Mutating a nanobody against a HypC/HybG/HupF family chaperone

The target is a bacterial hydrogenase formation chaperone of the HypC/HybG/HupF family.

Target sequence: MCLAIPMKVIEVKEETAKVECEGIIRDVNIQFLKGVKKGDYLIIHAGIAIEKLDKKEAEKTLRIIKNEIYR

Starting nanobody, numbered sequentially along the chain: QVQLQESGGGLVQAGGSLRLSCAASGTDEIINAMGWYRQAPGKERELVAGIFIDGFALYADSVKSRFTISRDNAKNTVYLQMNSLKPEDTAVYYCAALLDSPTSPMYWGQGTQVTVSS

Here is the predicted structure of the unmutated complex.
């Protein structure tokens, strides 16, 4: 389980969103957060979005993770 | 169908404490997350604190350090210990629950009034 990986929102429904990381798409519950929009980055715990990351911070985190995985 | 019953609300002086409880019943399904929302007059309902079955907890910034959420999984019961209460904490507090599914609806209690006098 990858608690620290930001997941990008690609679609929003009323109570859920589809999120993507490295080509993998999954549905997550967004009812703990307000104002989730396409393009946001979310931290997920147990299928539920718990935090919306600032885009700059999310991109830094993804770069670090990519370097650790692909190196 | 999940049924949520809150208790513990009331009137308290600023600086005081209250402990809210919420018992869940009516389901054999795992309740992934439980928590508390609040709604003051003229305001939107806002998340106060949530806790997952594994014990992971999260808090609104406005209550962090003053409120503590805890959960008894055997009883399907969530608690909110509210310390150092302020008049701004006055609201109806609603228990909420999410089942173990990404598409679970939010289940709600009937609400319990918390009033903090100055």
């Amino acid at each position: 389980m990858c608690l620290a990986i930001p997941m990008k929102v690609i679609e929003v429904k009323e109570e859920t969103a589809k999120v993507e990381c490295e080509g993998i798409i999954r549905d997550v519950n967004i009812q703990f957060l307000k104002g989730v929009k396409k393009g946001d980055y979310l931290i997920i715990h147990a299928g539920i979005a718990i935090e919306k990351l600032d885009k700059k911070e999310a991109e830094k985190t993804l770069r670090i993770i990519k370097n650790e995985i692909y190196r | 169908q999940v049924q949520l019953q809150e208790s513990g609300g009331g009137l308290v002086q600023a600086g005081g404490s209250l402990r809210l409880s919420c018992a869940a019943s009516g389901t054999d399904e795992i309740i992934n997350a439980m928590g508390w929302y609040r709604q003051a007059p003229g305001k939107e309902r806002e998340l106060v604190a949530g806790i997952f079955i594994d014990g992971f907890a999260l808090y609104a910034d406005s209550v962090k350090s003053r409120f503590t959420i805890s959960r008894d999984n055997a009883k399907n019961t969530v608690y909110l210990q509210m310390n150092s209460l302020k008049p701004e904490d006055t609201a109806v507090y609603y228990c909420a629950a999410l089942l173990d599914s990404p598409t679970s609806p939010m289940y709600w209690g009937q609400g319990t009034q918390v009033t903090v006098s100055s």

All structures and binding effects described here are computed predictions, not laboratory measurements.

The starting nanobody is the first template, meaning the best design so far. Its N32 in CDR1 hydrogen-bonds to the backbone of target A46, and its F52 in CDR2 lies against target F32, H45, A46, I48 and I50. Can the N32R/F52Y variant out-bind the template?

Prediction: No, it falls far short. No reliable binding pose emerges, and neither mutation can be blamed individually.

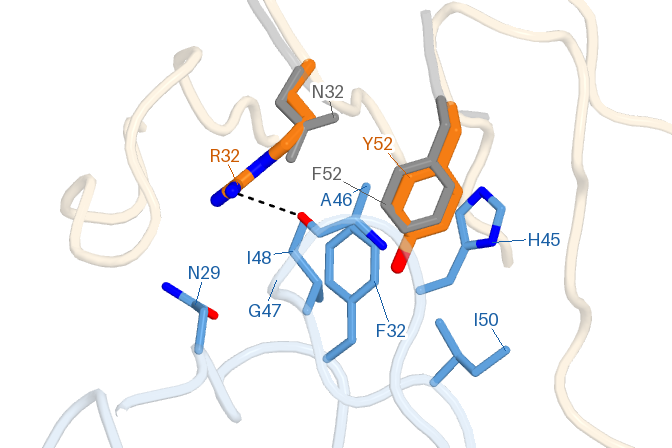
N32R and F52Y are shown near target F32, H45, A46 and I48, with old side chains gray, new ones orange and target residues blue. In every panel, a dashed line is a polar contact in that particular model; some don't hold up in repeat predictions, and the text doesn't count them.

F52L changes the same ring, and S104T changes a CDR3 serine whose backbone hydrogen-bonds to target N29 and Q31. Would dropping this variant mean missing a better binder?

Prediction: No, binding declines. The modelled complex is too uncertain to show why.

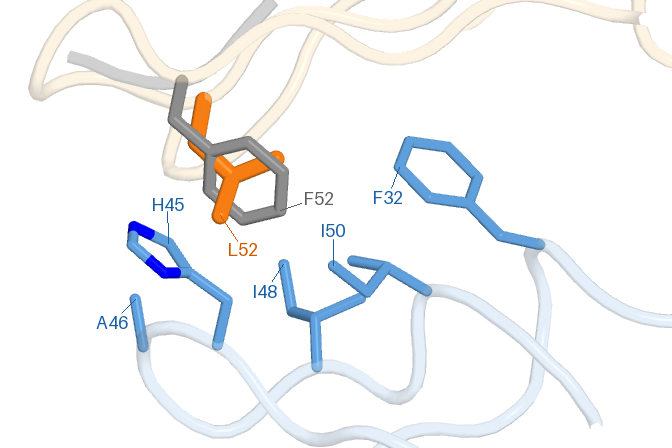
F52L is shown with target F32, H45, A46, I48 and I50.

Binder D54 in CDR2 hydrogen-bonds to target H45. Binder P102 in CDR3 rests on target D27 and makes a backbone hydrogen bond to target N29. Is D54T/P102Y a better binder than the template?

Prediction: No, it is much poorer, with no dependable pose. Either hydrogen bond may have been disturbed.

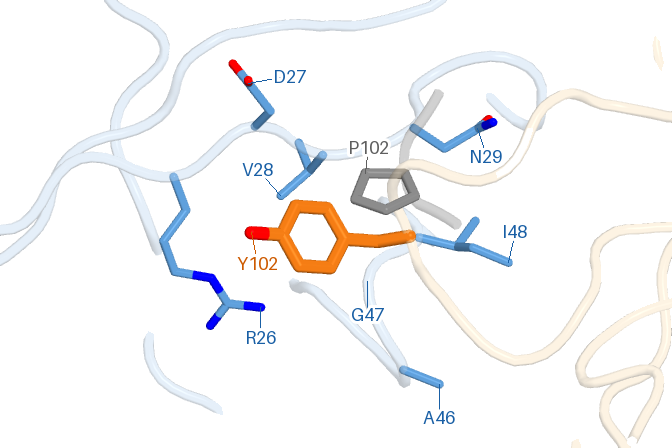
P102Y is shown with target D27, V28 and N29.

Binder L98 in CDR3 nestles against target N29, F32 and I48. Does L98F bind more tightly or more loosely than the template?

Prediction: Far more loosely. This single mutation leaves no convincing pose, suggesting that a rigid ring fits poorly where leucine sits.

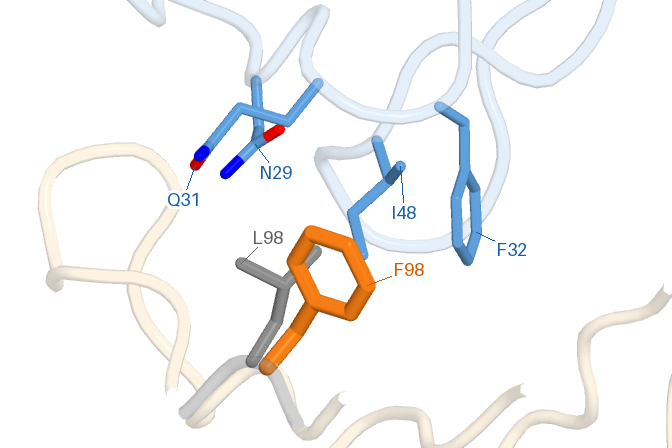
L98F is shown with target N29, Q31, F32 and I48.

Binder D28 in CDR1 has no lasting target contact, and S101 in CDR3 only grazes target N29. Can D28T/S101Y out-bind the template?

Prediction: Yes, it can, and it becomes the template. Neither new residue holds a steady contact, so the contacts do not explain the gain.

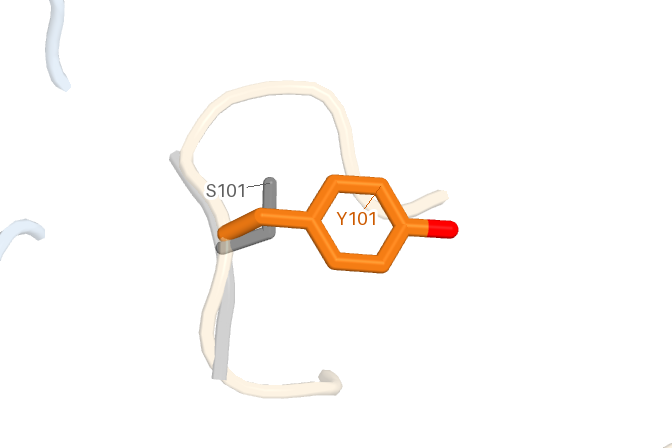
S101Y is shown with no target residue close enough to draw.

L98I alters the leucine against target N29, F32 and I48, while P105N replaces a CDR3 proline that brushes target Q31. Would skipping this variant mean missing a better binder?

Prediction: No, binding drops sharply, and the pose is uncertain. Side-chain shape may matter at 98, though losing the proline could also loosen the loop.

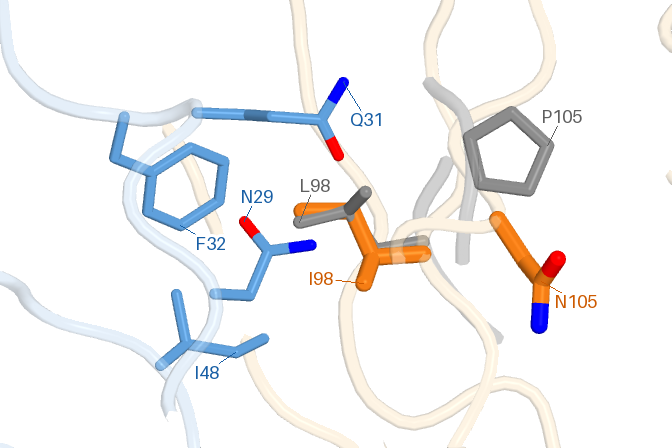
L98I and P105N are shown with target N29, Q31, F32 and I48.

N32I replaces the amide bonded to target A46, and F52I replaces the ring spanning target F32, H45, A46, I48 and I50. Is this version better than the template?

Prediction: No, they are on par, and the template stays. Binder I32 meets target A46 and I48, I52 keeps target H45 and I48, and D54 leans on target H45. Binder L98 loses target F32 and I48, so gains and losses may cancel.

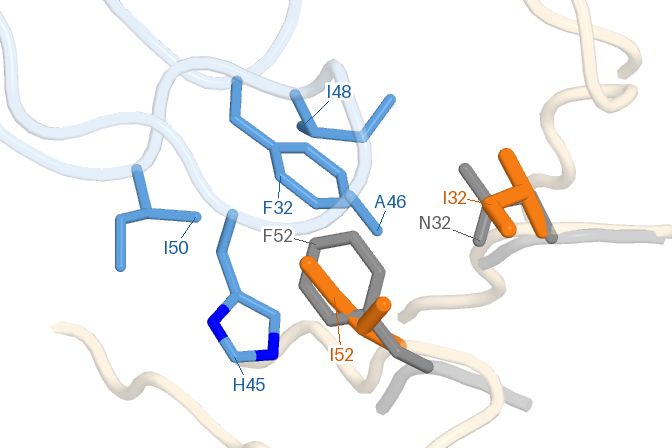
N32I and F52I are shown with target F32, H45, A46 and I48.

F52V and L98A shrink two side chains that both touch target F32 and I48. Does this variant bind more tightly or more loosely?

Prediction: More loosely. Binder V52 keeps only target I48, and A98 merely skims target N29 and Q31. Although binder N32 and A33 reach target I48, CDR3 loses three backbone hydrogen bonds to target N29 and Q31, perhaps because leucine helps seat that loop.

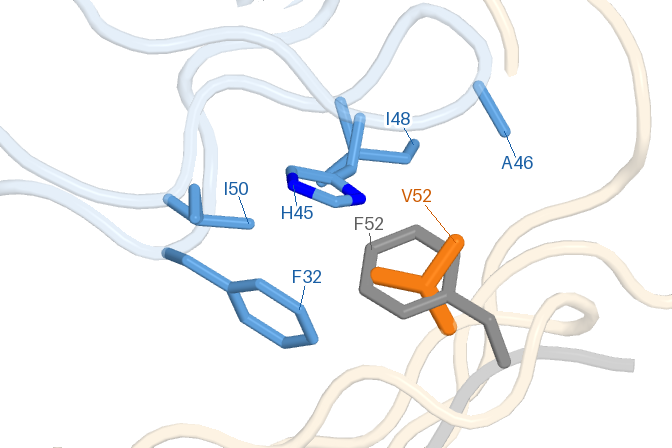
F52V is shown with target F32, H45, A46, I48 and I50.

Binder F56 in CDR2 covers target H45 and I50, and T103 in CDR3 rests on target T16. Can F56Y/T103S out-bind the template?

Prediction: Yes, and both mutations carry forward. Binder Y56 keeps the same partners, while S103 has only faint contact with target T16. Neither observation explains the improvement.

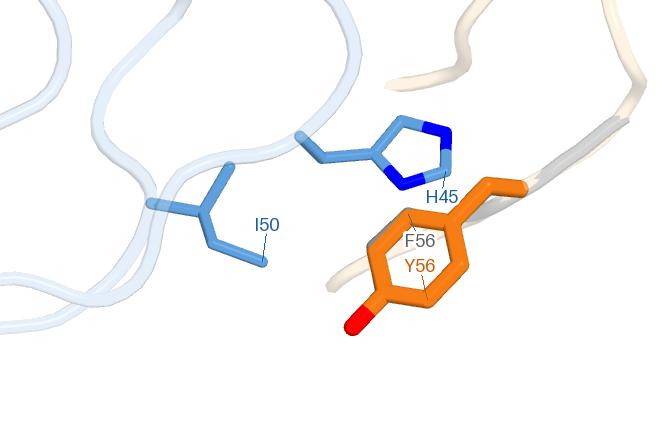
F56Y is shown with target H45 and I50.

F52T puts a small polar residue in place of the ring against target F32, H45, A46, I48 and I50. Would dropping it mean missing a better binder?

Prediction: Yes, it binds better and becomes the template. Binder T52 touches target H45 and I48, and A33 gains target I48. Binder Y56 loses target I50, and framework E44 and R45 lose their salt bridge and hydrogen bond to target K34. Threonine may let the nanobody settle more favorably around target I48.

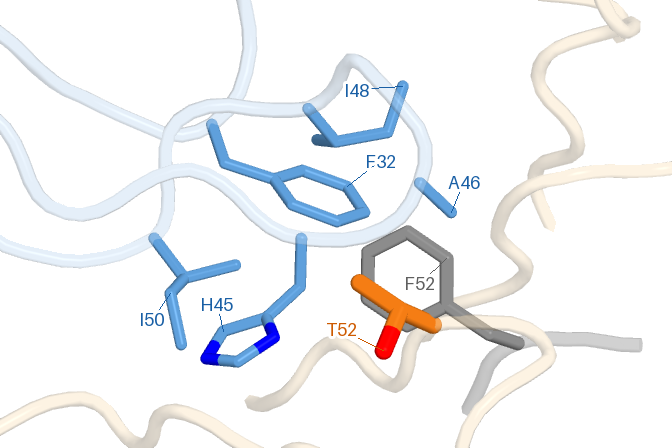
F52T is shown with target F32, H45, A46, I48 and I50.

Binder A33 in CDR1 now meets target F32 and I48, while P102 lies on target D27 and V28 and bonds through its backbone to target N29. Is A33F/P102L better than the template?

Prediction: No, it is much poorer. Both new side chains keep their packing partners, but the bond from 102 disappears. Binder Y37 loses its hydrogen bond to target Q31, and L98 loses target N29 and I48. The added bulk may displace the interface, despite new contacts from binder Y56 and Y101.

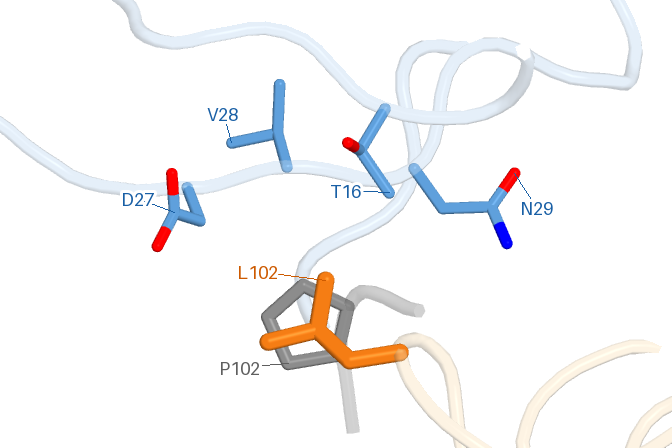
P102L is shown with target T16, D27, V28 and N29.

A33V enlarges that same alanine, and P102G removes the proline ring lying on target D27 and V28. Is binding tighter or looser than the template's?

Prediction: Much looser, with no trustworthy pose. Crowding at 33 or a floppier CDR3 could be responsible.

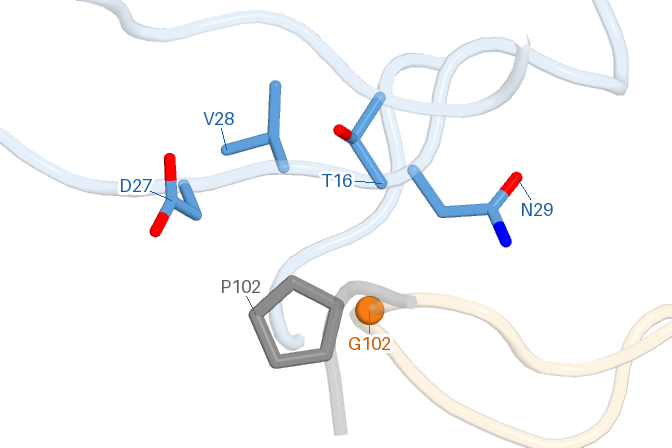
P102G is shown with target T16, D27, V28 and N29.

Binder G50 in CDR2 just reaches target F32, which binder L98 contacts along with target N29 and I48. Can G50Y/L98G out-bind the template?

Prediction: No, it falls far short and cannot be placed reliably. Tyrosine may crowd target F32, while glycine offers nothing to replace leucine's packing.

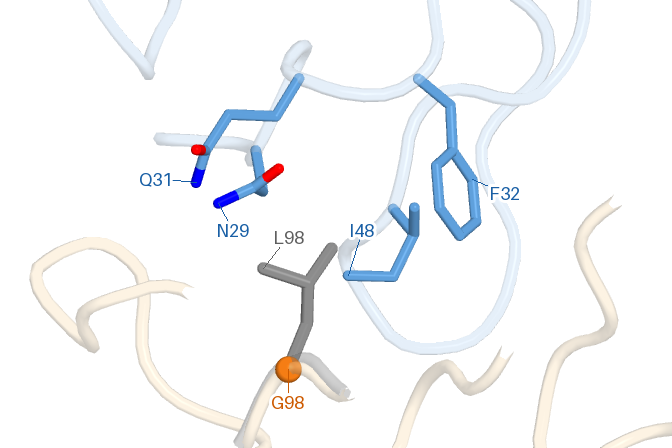
L98G is overlaid on the earlier design's pose, with target N29, Q31, F32 and I48.

Binder Y56 leans on target H45. Would leaving out Y56R mean missing a better binder?

Prediction: No, it binds about the same, so tyrosine stays. Arginine hydrogen-bonds to target H45 and lies along it and target I50. Binder D54 and S104 also gain contacts, yet without net benefit, suggesting that position 56 is fairly tolerant.

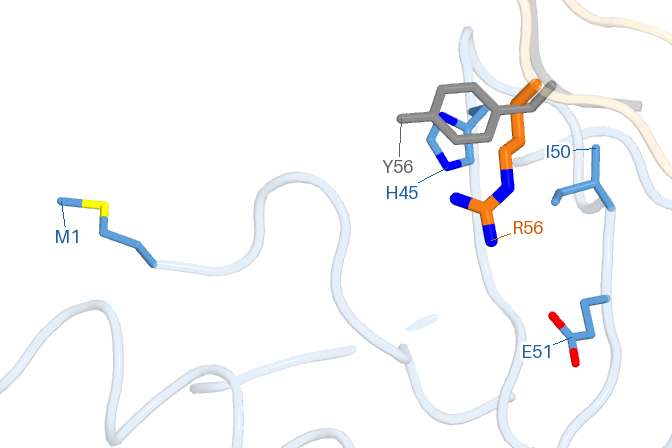
Y56R is shown with target M1, H45, I50 and E51.

Y56N changes that tyrosine beside target H45, and P105Y replaces the proline grazing target Q31. Is this version better than the template?

Prediction: No, it is much poorer. Binder N56 hydrogen-bonds to target H45 and touches target I50, but Y105 finds no stable partner. Binder L98 loses target N29, and P102 loses target D27 and V28, hinting at a shifted CDR3.

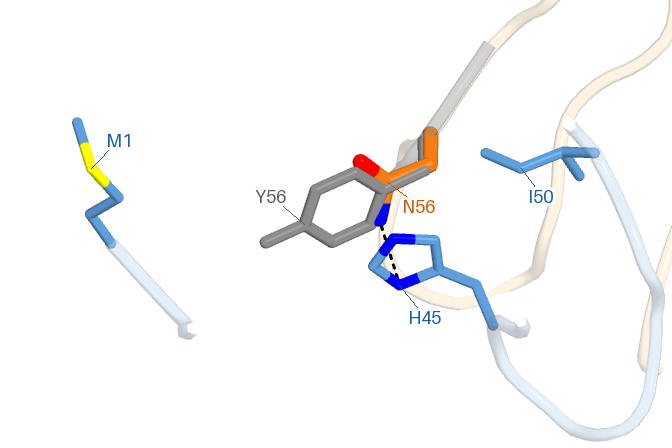
Y56N is shown with target M1, H45 and I50.

P102S and P105T replace the prolines beside target D27 to N29 and target Q31, respectively. Does this variant bind more tightly or more loosely?

Prediction: More loosely. Neither new residue stays in contact. Binder Y101 and S104 pick up target G47 and E15, but binder N32 loses its hydrogen bond, T52 loses target I48, and M106 loses target F32. The prolines may hold CDR3 in a shape that supports the wider interface.

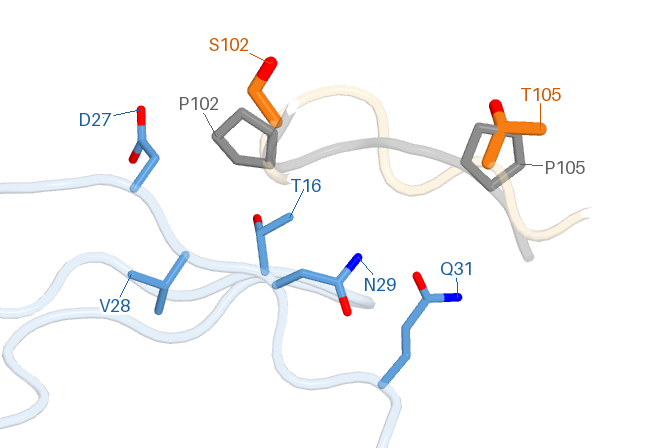
P102S and P105T are shown with target D27, V28, N29 and Q31.

Binder A33 and L98 both sit against target F32 and I48. Can A33V/L98K out-bind the template?

Prediction: No, it falls far short, without a credible pose. Lysine's charge probably suits this hydrophobic patch poorly, and valine may add crowding.

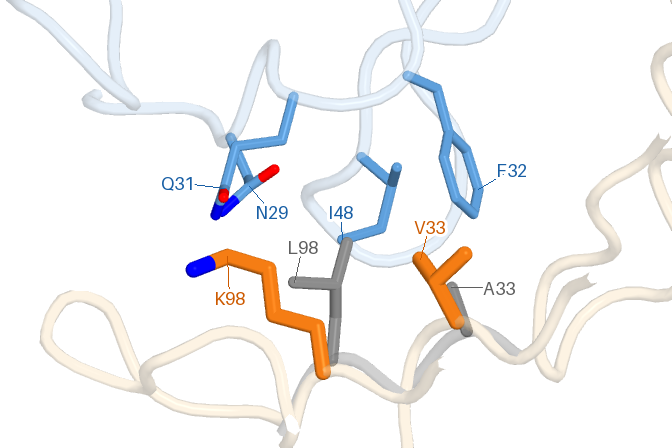
A33V and L98K are overlaid on the earlier design's pose, with target N29, Q31, F32 and I48.

Binder T52 touches target H45 and I48, and P102 engages target D27 to N29. Would dropping T52L/P102N mean missing a better binder?

Prediction: No, binding declines steeply. The pose is too uncertain to reveal a cause.

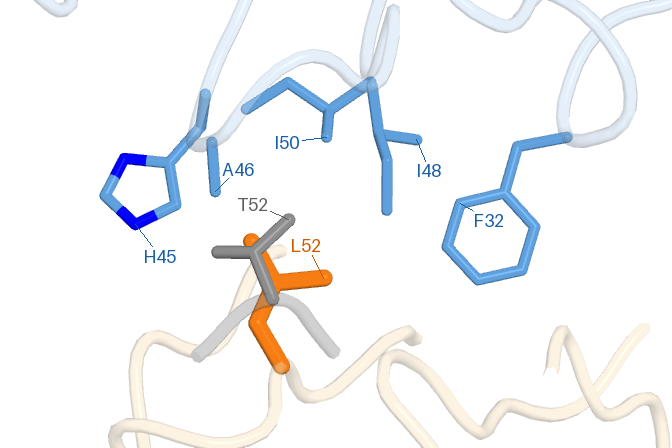
T52L is shown with target F32, H45, A46, I48 and I50.

Y56F restores phenylalanine beside target H45, and P102Y replaces the proline on target D27 to N29. Is this version better than the template?

Prediction: No, it is poorer. Binder F56 keeps target H45, but Y102 retains only target D27, and L98 loses target N29. Binder Y101 gains a backbone hydrogen bond to target N29, apparently too little to compensate.

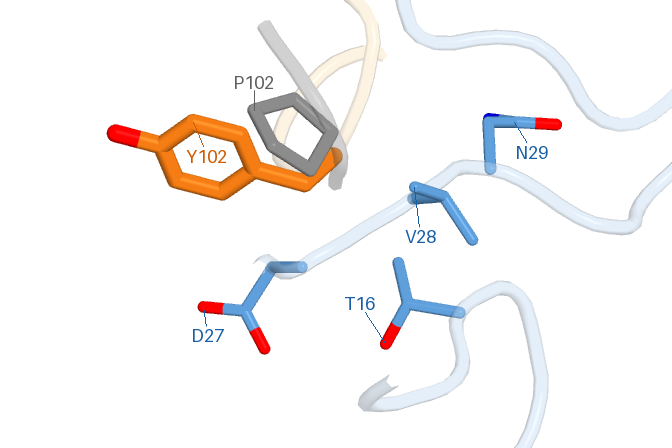
P102Y is shown with target T16, D27, V28 and N29.

The best design carries D28T, F52T, F56Y, S101Y and T103S. It is predicted to bind far better than the start, with moderate confidence in its interface.

Final sequence: QVQLQESGGGLVQAGGSLRLSCAASGTTEIINAMGWYRQAPGKERELVAGITIDGYALYADSVKSRFTISRDNAKNTVYLQMNSLKPEDTAVYYCAALLDYPSSPMYWGQGTQVTVSS

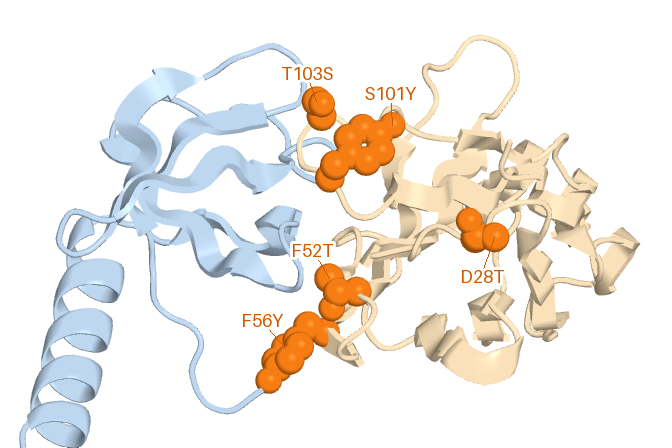
The final complex shows the target in pale blue and the binder in pale orange, with mutated side chains as orange spheres.

The predictions favor a binder that covers target F32 and I48 with closely fitting hydrophobic side chains. Binder A33 and L98 touch both, while Y37, L47, L58 and M106 help surround target F32. Hydrogen bonds border this patch: binder N32 and Y37 reach the backbone of target A46 and Q31, and the backbone of binder P102 and S104 reaches target N29 and Q31.

Near target H45, the predictions prefer threonine to phenylalanine at binder position 52 and accept tyrosine or arginine at 56. D28T/S101Y and F56Y/T103S are supported only as pairs. The predictions disfavor replacing binder L98, enlarging A33, or removing P102 or P105, although among those mutations only L98F is tested alone.